# Editing a nanobody against a zinc transporter

The target is a zinc transporter from a Deltaproteobacteria bacterium, possibly just one domain of it. The site is a helical surface rich in glutamate and arginine. All structures and binding effects here are computed rather than measured, and may be mistaken.

Target sequence: MSDNAGGSHRHHHNHHHEHSHSHGEMSVRDKLEKLLDHWQHHNEDHAKSFEDWEKRAREEGLEDVARALAKAAELTREINAELSEALEKIKSK

Starting nanobody: DVQLVESGGGLVQAGGSLRVSCAASGRTKYLATMGWFRQAPGKEREFVAAINLSSGSTYYADSVKGRFTISRDSAKNTVYLQMNSLKPEDTAVYYCAATYIASRYYSAEESSYKYWGQGTQVTVSS

Predicted starting complex, target first:
């Protein structure tokens, strides 16, 4: 029965993908909390990379590129400020 | 969304010392650099000192190097400027500023700073 079983052995176990079944699965709230933390770390890595390459670009005389990279790092950290606020809001509920 | 409040300014005799502080509040987590600028009467605002909030690296204008020290208390999002061997030429309004830019090259540029305090007056009498 695996034709639908891919589908139909979804049977029942009881259907599926319920948060109350969640011995092995995280709730949406728990997933968001982890994602909001993960995205911040990932974005900070990008911001640091932008600034590393800003220095390299400036050393090559590419001043306009360097300023754009510094601006990109700035904006990336502003994104993280929003993500951090969202994380605090989830934790306070 | 980020607020900066300076305190600690005042009147001091030449050769004396003074410490000013700046408390940052609001969405401060990802601020990368905080610094001090100053503006004397009739002059342009000029860079004094900056600190990278993550690494603790510090940067100074030549005119204050060796006399002023910037430091931080990252637990409270507060930076300090200890000003020693004060001269009448140090008389100015001192402004705290903050930015998401961590680049040391741009830390001395006024245009890099997104948030500014209202300033605190430091007067050095001779």

Numbering runs sequentially along each chain, without an antibody scheme. Edits always belong to the binder, whose binding loops are CDR1, CDR2 and CDR3. At the start, CDR1 reaches target Gln40 and the stretch from Arg77 to Glu85, while CDR3 spans target residues from Glu51 to Glu78. Each design is compared with the reference, the best so far, initially this nanobody.

## Design 1

The Ala102Arg and Tyr106His variant is predicted to bind much less strongly. In the reference's CDR3, the Ala102 backbone hydrogen-bonds to target Glu51, and Tyr106 rests against target Glu54, Arg67 and Ala70. The variant has no reliable placement, so neither edit can be singled out.

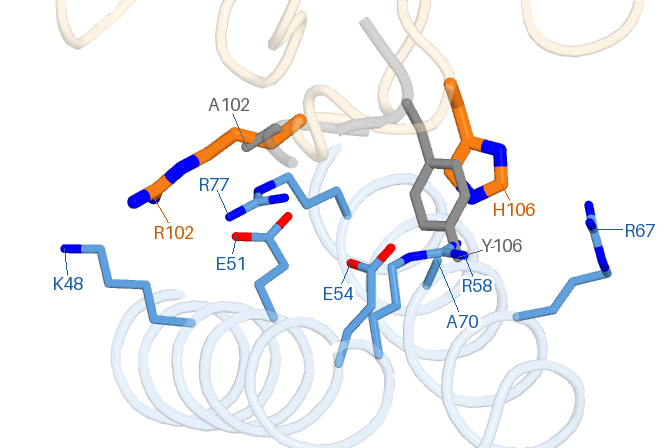
Ala102Arg and Tyr106His near target Glu51, Glu54 and Arg67, with old side chains gray, new ones orange and target residues blue. Throughout, dashed lines are the polar contacts of just the one model drawn; the description keeps to bonds found in a majority of the models.

## Design 2

On this prediction, Ser54Asp with Tyr106Val would leave binding about the same. Binder position 54, in CDR2, has no lasting contact either way. Val106 only grazes target Glu54, Arg58 and Arg67, suggesting that the tyrosine's broader packing is dispensable.

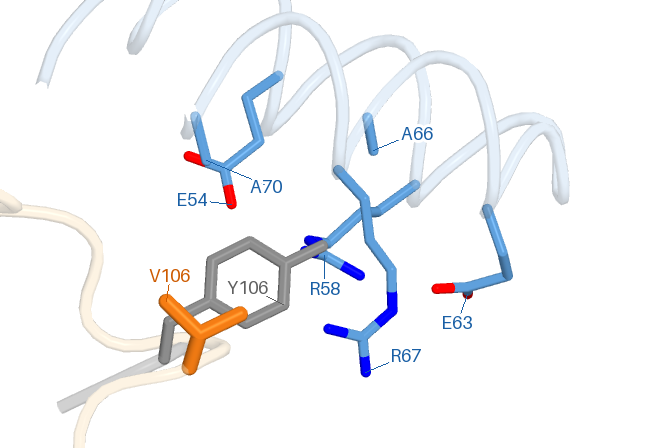
Tyr106Val near target Glu54, Arg58 and Arg67.

## Design 3

With Tyr100Gln and Ile101Met in CDR3, predicted binding gets much worse. Tyr100 ordinarily lies against target Glu74, Arg77 and Glu78, its backbone hydrogen-bonded to Arg77, while Ile101 meets Glu74. No dependable pose emerges. Losing a ring that covers these long side chains may be costly, though methionine could contribute.

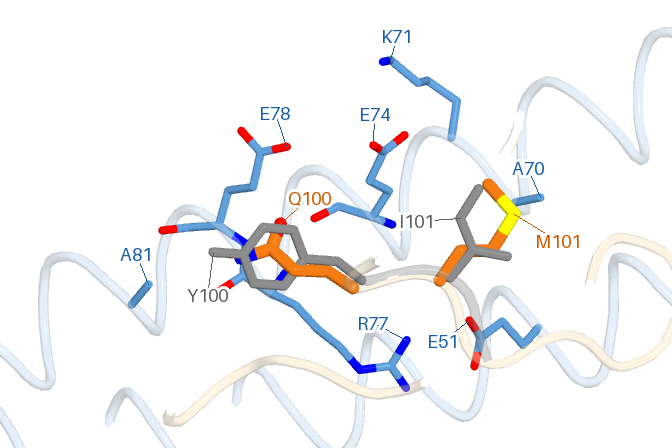
Tyr100Gln and Ile101Met laid onto the earlier pose, near target Glu74, Arg77 and Glu78.

## Design 4

The Ala102Asn and Tyr105Thr variant is expected to bind far less strongly. These CDR3 positions normally bond to target Glu51 and pack against target Arg58, respectively, but the new pose is uncertain. Both enlargements of Ala102 accompany large losses, hinting at limited room, although neither comes alone.

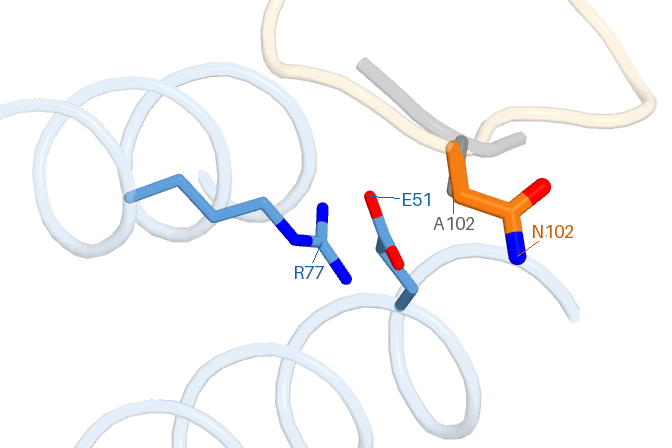
Ala102Asn laid onto the earlier pose, near target Glu51 and Arg77.

## Design 5

Tyr105Ile with Tyr106Val is predicted to weaken binding. Ile105 scarcely reaches target Arg58, where tyrosine packs, and Val106 again makes only glancing contact. Since design 2 tolerates that valine, the missing ring at 105 is the likelier cause.

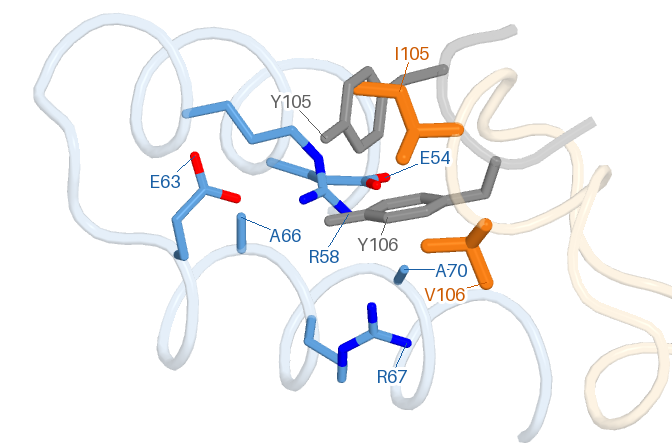
Tyr105Ile and Tyr106Val near target Glu54, Arg58 and Arg67.

## Design 6

With Arg27Asn and Tyr30Gln in CDR1, modelled binding gets worse. Arg27's salt bridges to target Glu82 and Glu85 give way to hydrogen bonds with Ser84 and the Ala81 backbone. Gln30 packs on target Asn80 and Ala81 but loses tyrosine's hold on Gln40 and Arg77. Binder Lys29 and Tyr100 also lose hydrogen bonds, and the new contacts apparently cannot compensate.

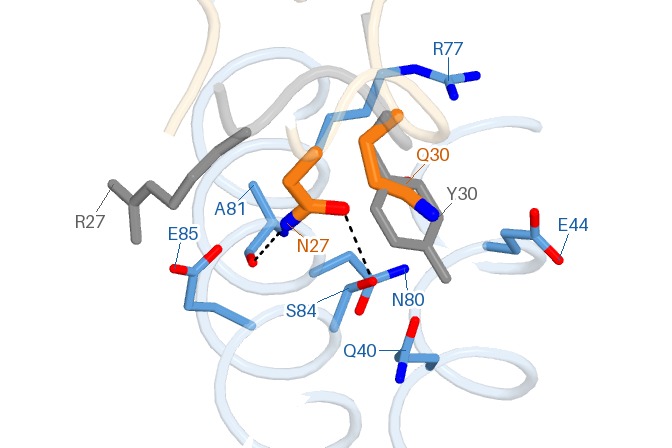
Arg27Asn and Tyr30Gln near target Gln40, Arg77, Ser84 and Glu85.

## Design 7

The Tyr30Leu and Ile101His variant is predicted to bind much less strongly. Leucine cannot reproduce Tyr30's side-chain hydrogen bonding near target Gln40, and histidine puts a ring where Ile101 meets target Glu74. Without a trustworthy pose, either explanation remains tentative.

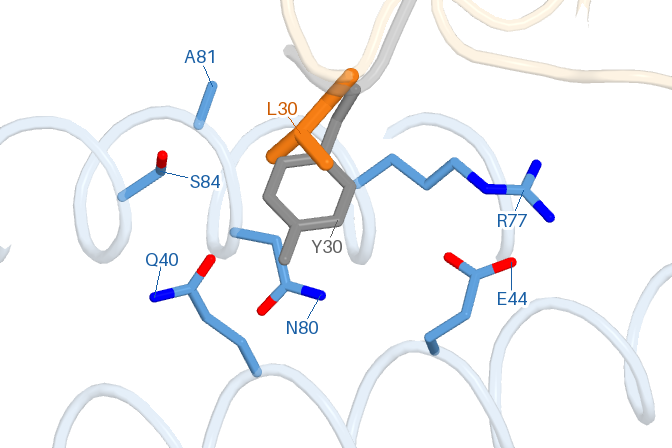
Tyr30Leu near target Gln40, Arg77 and Asn80.

## Design 8

On this prediction, Ser55Thr with Ile101Ser would make binding stronger. Binder position 55, in CDR2, makes no regular contact before or after, and Ser101 packs against target Glu74 as isoleucine does. A small polar group may suit this charged neighbor, but the contacts do not settle the cause. This design becomes the reference.

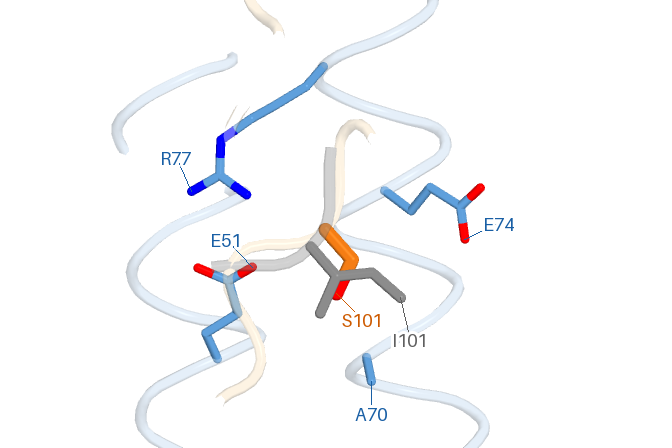
Ile101Ser near target Glu74 and Arg77.

## Design 9

With Ser57Asn and Tyr105Phe, predicted binding stays about where it was. Binder position 57, in CDR2, remains without steady contact. Phe105 keeps tyrosine's packing against target Lys55 and Arg58 and adds Glu54, suggesting that the ring matters more than its hydroxyl. The reference stands.

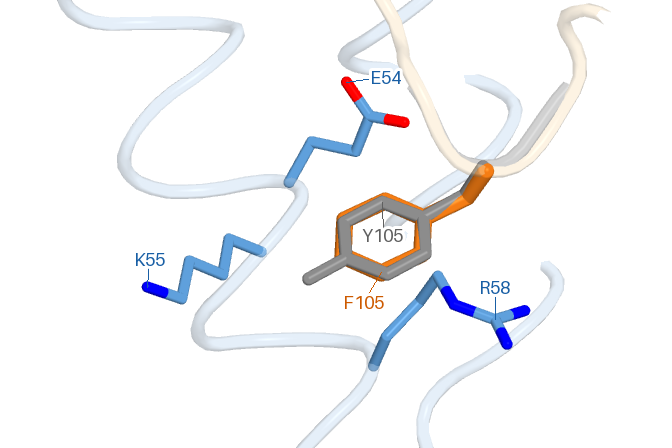
Tyr105Phe near target Glu54, Lys55 and Arg58.

## Design 10

The Tyr30Arg and Ser101Glu variant is computed to bind far less strongly. No convincing pose is found. In the reference, Tyr30 lies against target Arg77 and Ser101 against target Glu74, so each edit could bring like charges together.

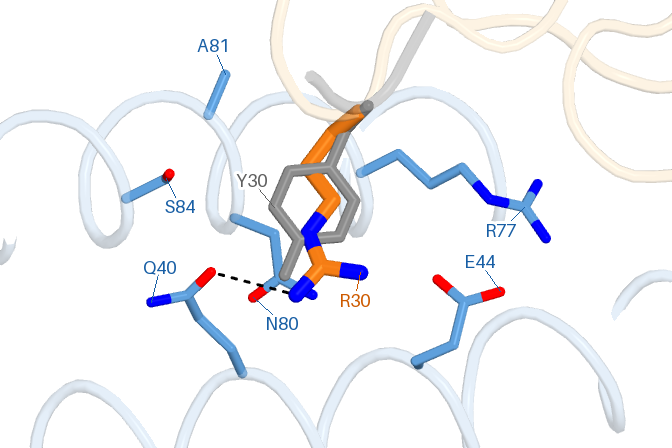
Tyr30Arg near target Gln40, Arg77 and Asn80.

## Design 11

Ser101Asn with Ser112Arg is expected to make little difference to binding. Asn101 keeps its packing on target Glu74 and adds a hydrogen bond. Further along CDR3, Ser112 merely brushes Glu74, whereas Arg112 approaches the positive target residues Arg67 and Lys71. Binder Ala102 also loses its bond to target Glu51. Gains and losses may cancel, and the reference stays.

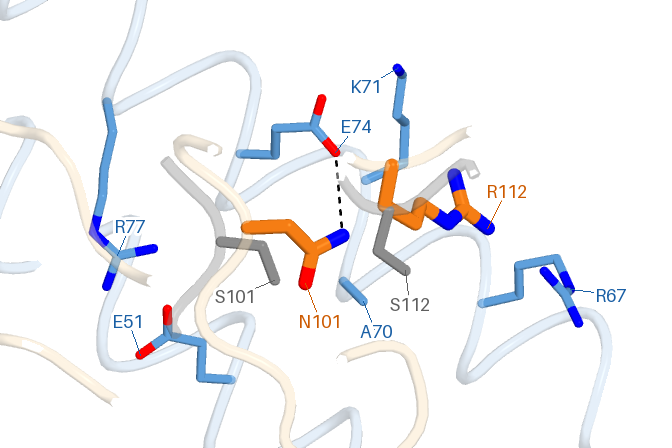
Ser101Asn and Ser112Arg near target Arg67, Lys71 and Glu74.

## Design 12

With Arg27Trp and Glu109Tyr, modelled binding gets much worse. Trp27 packs against target Glu85 and Glu88 but cannot form arginine's salt bridges to Glu82 and Glu85. In CDR3, Tyr109 gives up the bridge to target Arg67 and finds no stable partner. Losing charge pairs in both loops plausibly explains the drop.

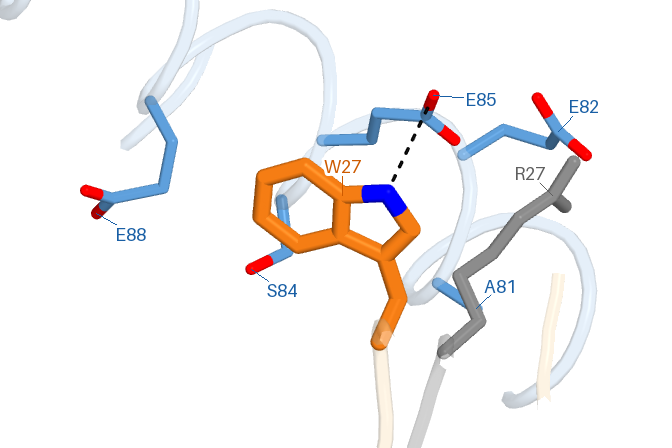
Arg27Trp near target Glu82, Glu85 and Glu88.

## Design 13

The Ser54Asp and Tyr106Val variant, now built on design 8, is predicted to bind more strongly. As in design 2, binder Asp54 has no lasting contact, and Val106 trades tyrosine's packing for light touches on target Glu54, Arg58 and Arg67. The contacts do not explain the different outcome, which may depend on the accompanying Thr55 and Ser101. This becomes the reference.

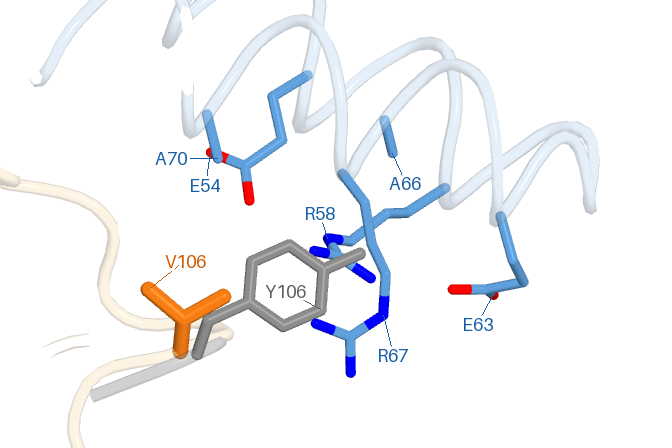
Tyr106Val near target Glu54, Arg58 and Arg67.

## Design 14

On this prediction, Met34Arg in CDR1 with Arg104Ala in CDR3 would make binding stronger. Neither position steadily contacts the target, before or after. Elsewhere, binder Tyr30 gains packing and a hydrogen bond with target Glu44, and the Ser103 backbone bonds to target Glu51, although Lys29 loses its bond to target Gln40. The edits may act indirectly, through loop shape. Both carry forward into the new reference.

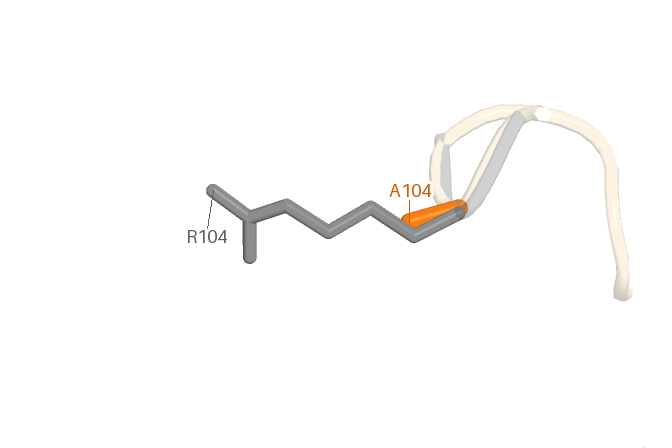
Arg104Ala, with no target residue close enough to be drawn.

## Design 15

With the reversions Thr55Ser and Val106Tyr, predicted binding gets worse. Binder position 55 still has no regular partner. Tyr106 makes fuller contact than valine, packing on target Arg67 and Ala70 and hydrogen-bonding to Glu63 and the Arg67 backbone. However, binder Ser103 loses target Glu51 and Tyr105 loses target Lys55, so local gains may come at the neighbors' expense.

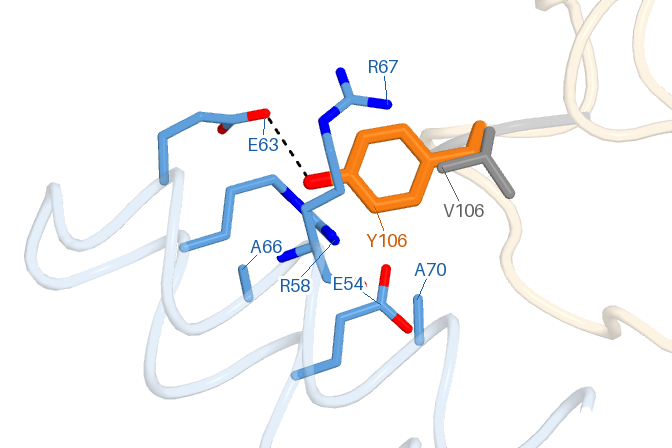
Val106Tyr near target Glu63, Arg67 and Ala70.

## Design 16

The Thr99Ile and Val106Ala variant is expected to bind much less strongly. Both CDR3 positions lose their light contacts, 99 with target Glu74 and 106 with target Glu54, Arg58 and Arg67. Binder Tyr30 also parts from target Glu44, and Ser101 from Glu74. Such scattered losses suggest that one or both edits disturb how the loops sit.

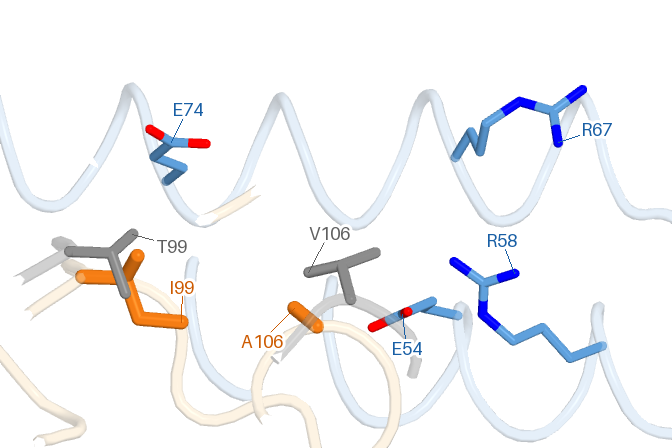
Thr99Ile and Val106Ala near target Glu54, Arg58, Arg67 and Glu74.

## Design 17

Lys29His with Tyr30Asp in CDR1 is predicted to make binding far weaker. Lys29 only skims target Gln40, Ala81 and Ser84, and histidine retains just Ser84. Asp30 bonds to target Ser84 and the Ala81 backbone, abandoning Gln40, Glu44 and Arg77. Binder Tyr100 and Ala102 lose their backbone bonds too. Aspartate seems too short to cover the tyrosine's patch.

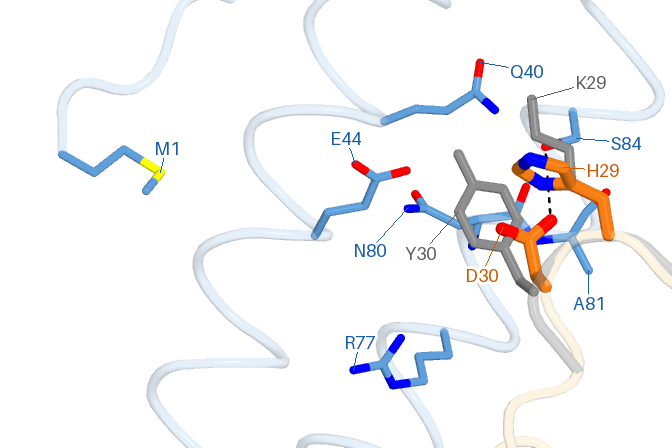
Lys29His and Tyr30Asp near target Gln40, Glu44, Arg77 and Ser84.

## The final design

Design 14 is the best overall, with a confidently modelled interface and much stronger predicted binding than the start. It carries Met34Arg, Ser54Asp, Ser55Thr, Ile101Ser, Arg104Ala and Tyr106Val.

Final sequence: DVQLVESGGGLVQAGGSLRVSCAASGRTKYLATRGWFRQAPGKEREFVAAINLDTGSTYYADSVKGRFTISRDSAKNTVYLQMNSLKPEDTAVYYCAATYSASAYVSAEESSYKYWGQGTQVTVSS

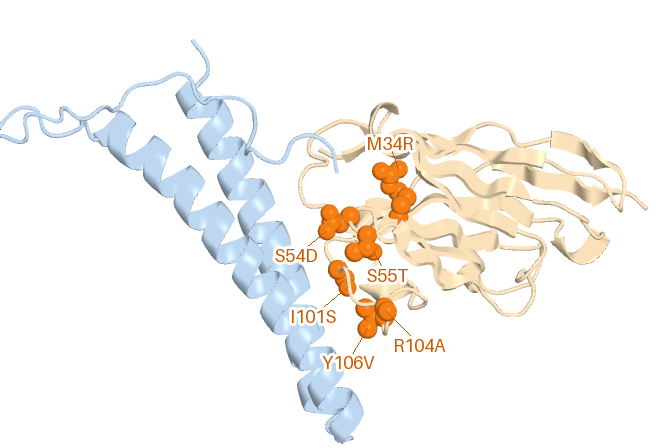
The final complex, target pale blue and binder pale orange, with side chains that differ from the start as orange spheres.

## What this target wants

Because every design pairs two edits, individual preferences are inferences. The predictions favor aromatic rings against the target's long polar side chains: binder Tyr30 across Gln40, Glu44, Arg77 and Asn80; binder Tyr100 across Glu74, Arg77 and Glu78; and tyrosine or phenylalanine at 105 against Lys55 and Arg58.

They also favor complementary charges, with binder Arg27 facing target Glu82 and Glu85, and binder Glu109 facing target Arg67. Binder Lys114, never edited, pairs with target Glu78.

In CDR3, modest side chains fare well: serine or asparagine at 101, valine at 106, and Ala102 and Ser103, whose backbones bond to target Glu51. The predictions argue against removing the rings at 30, 100 and 105, enlarging 102, breaking the salt bridges or placing like charges together.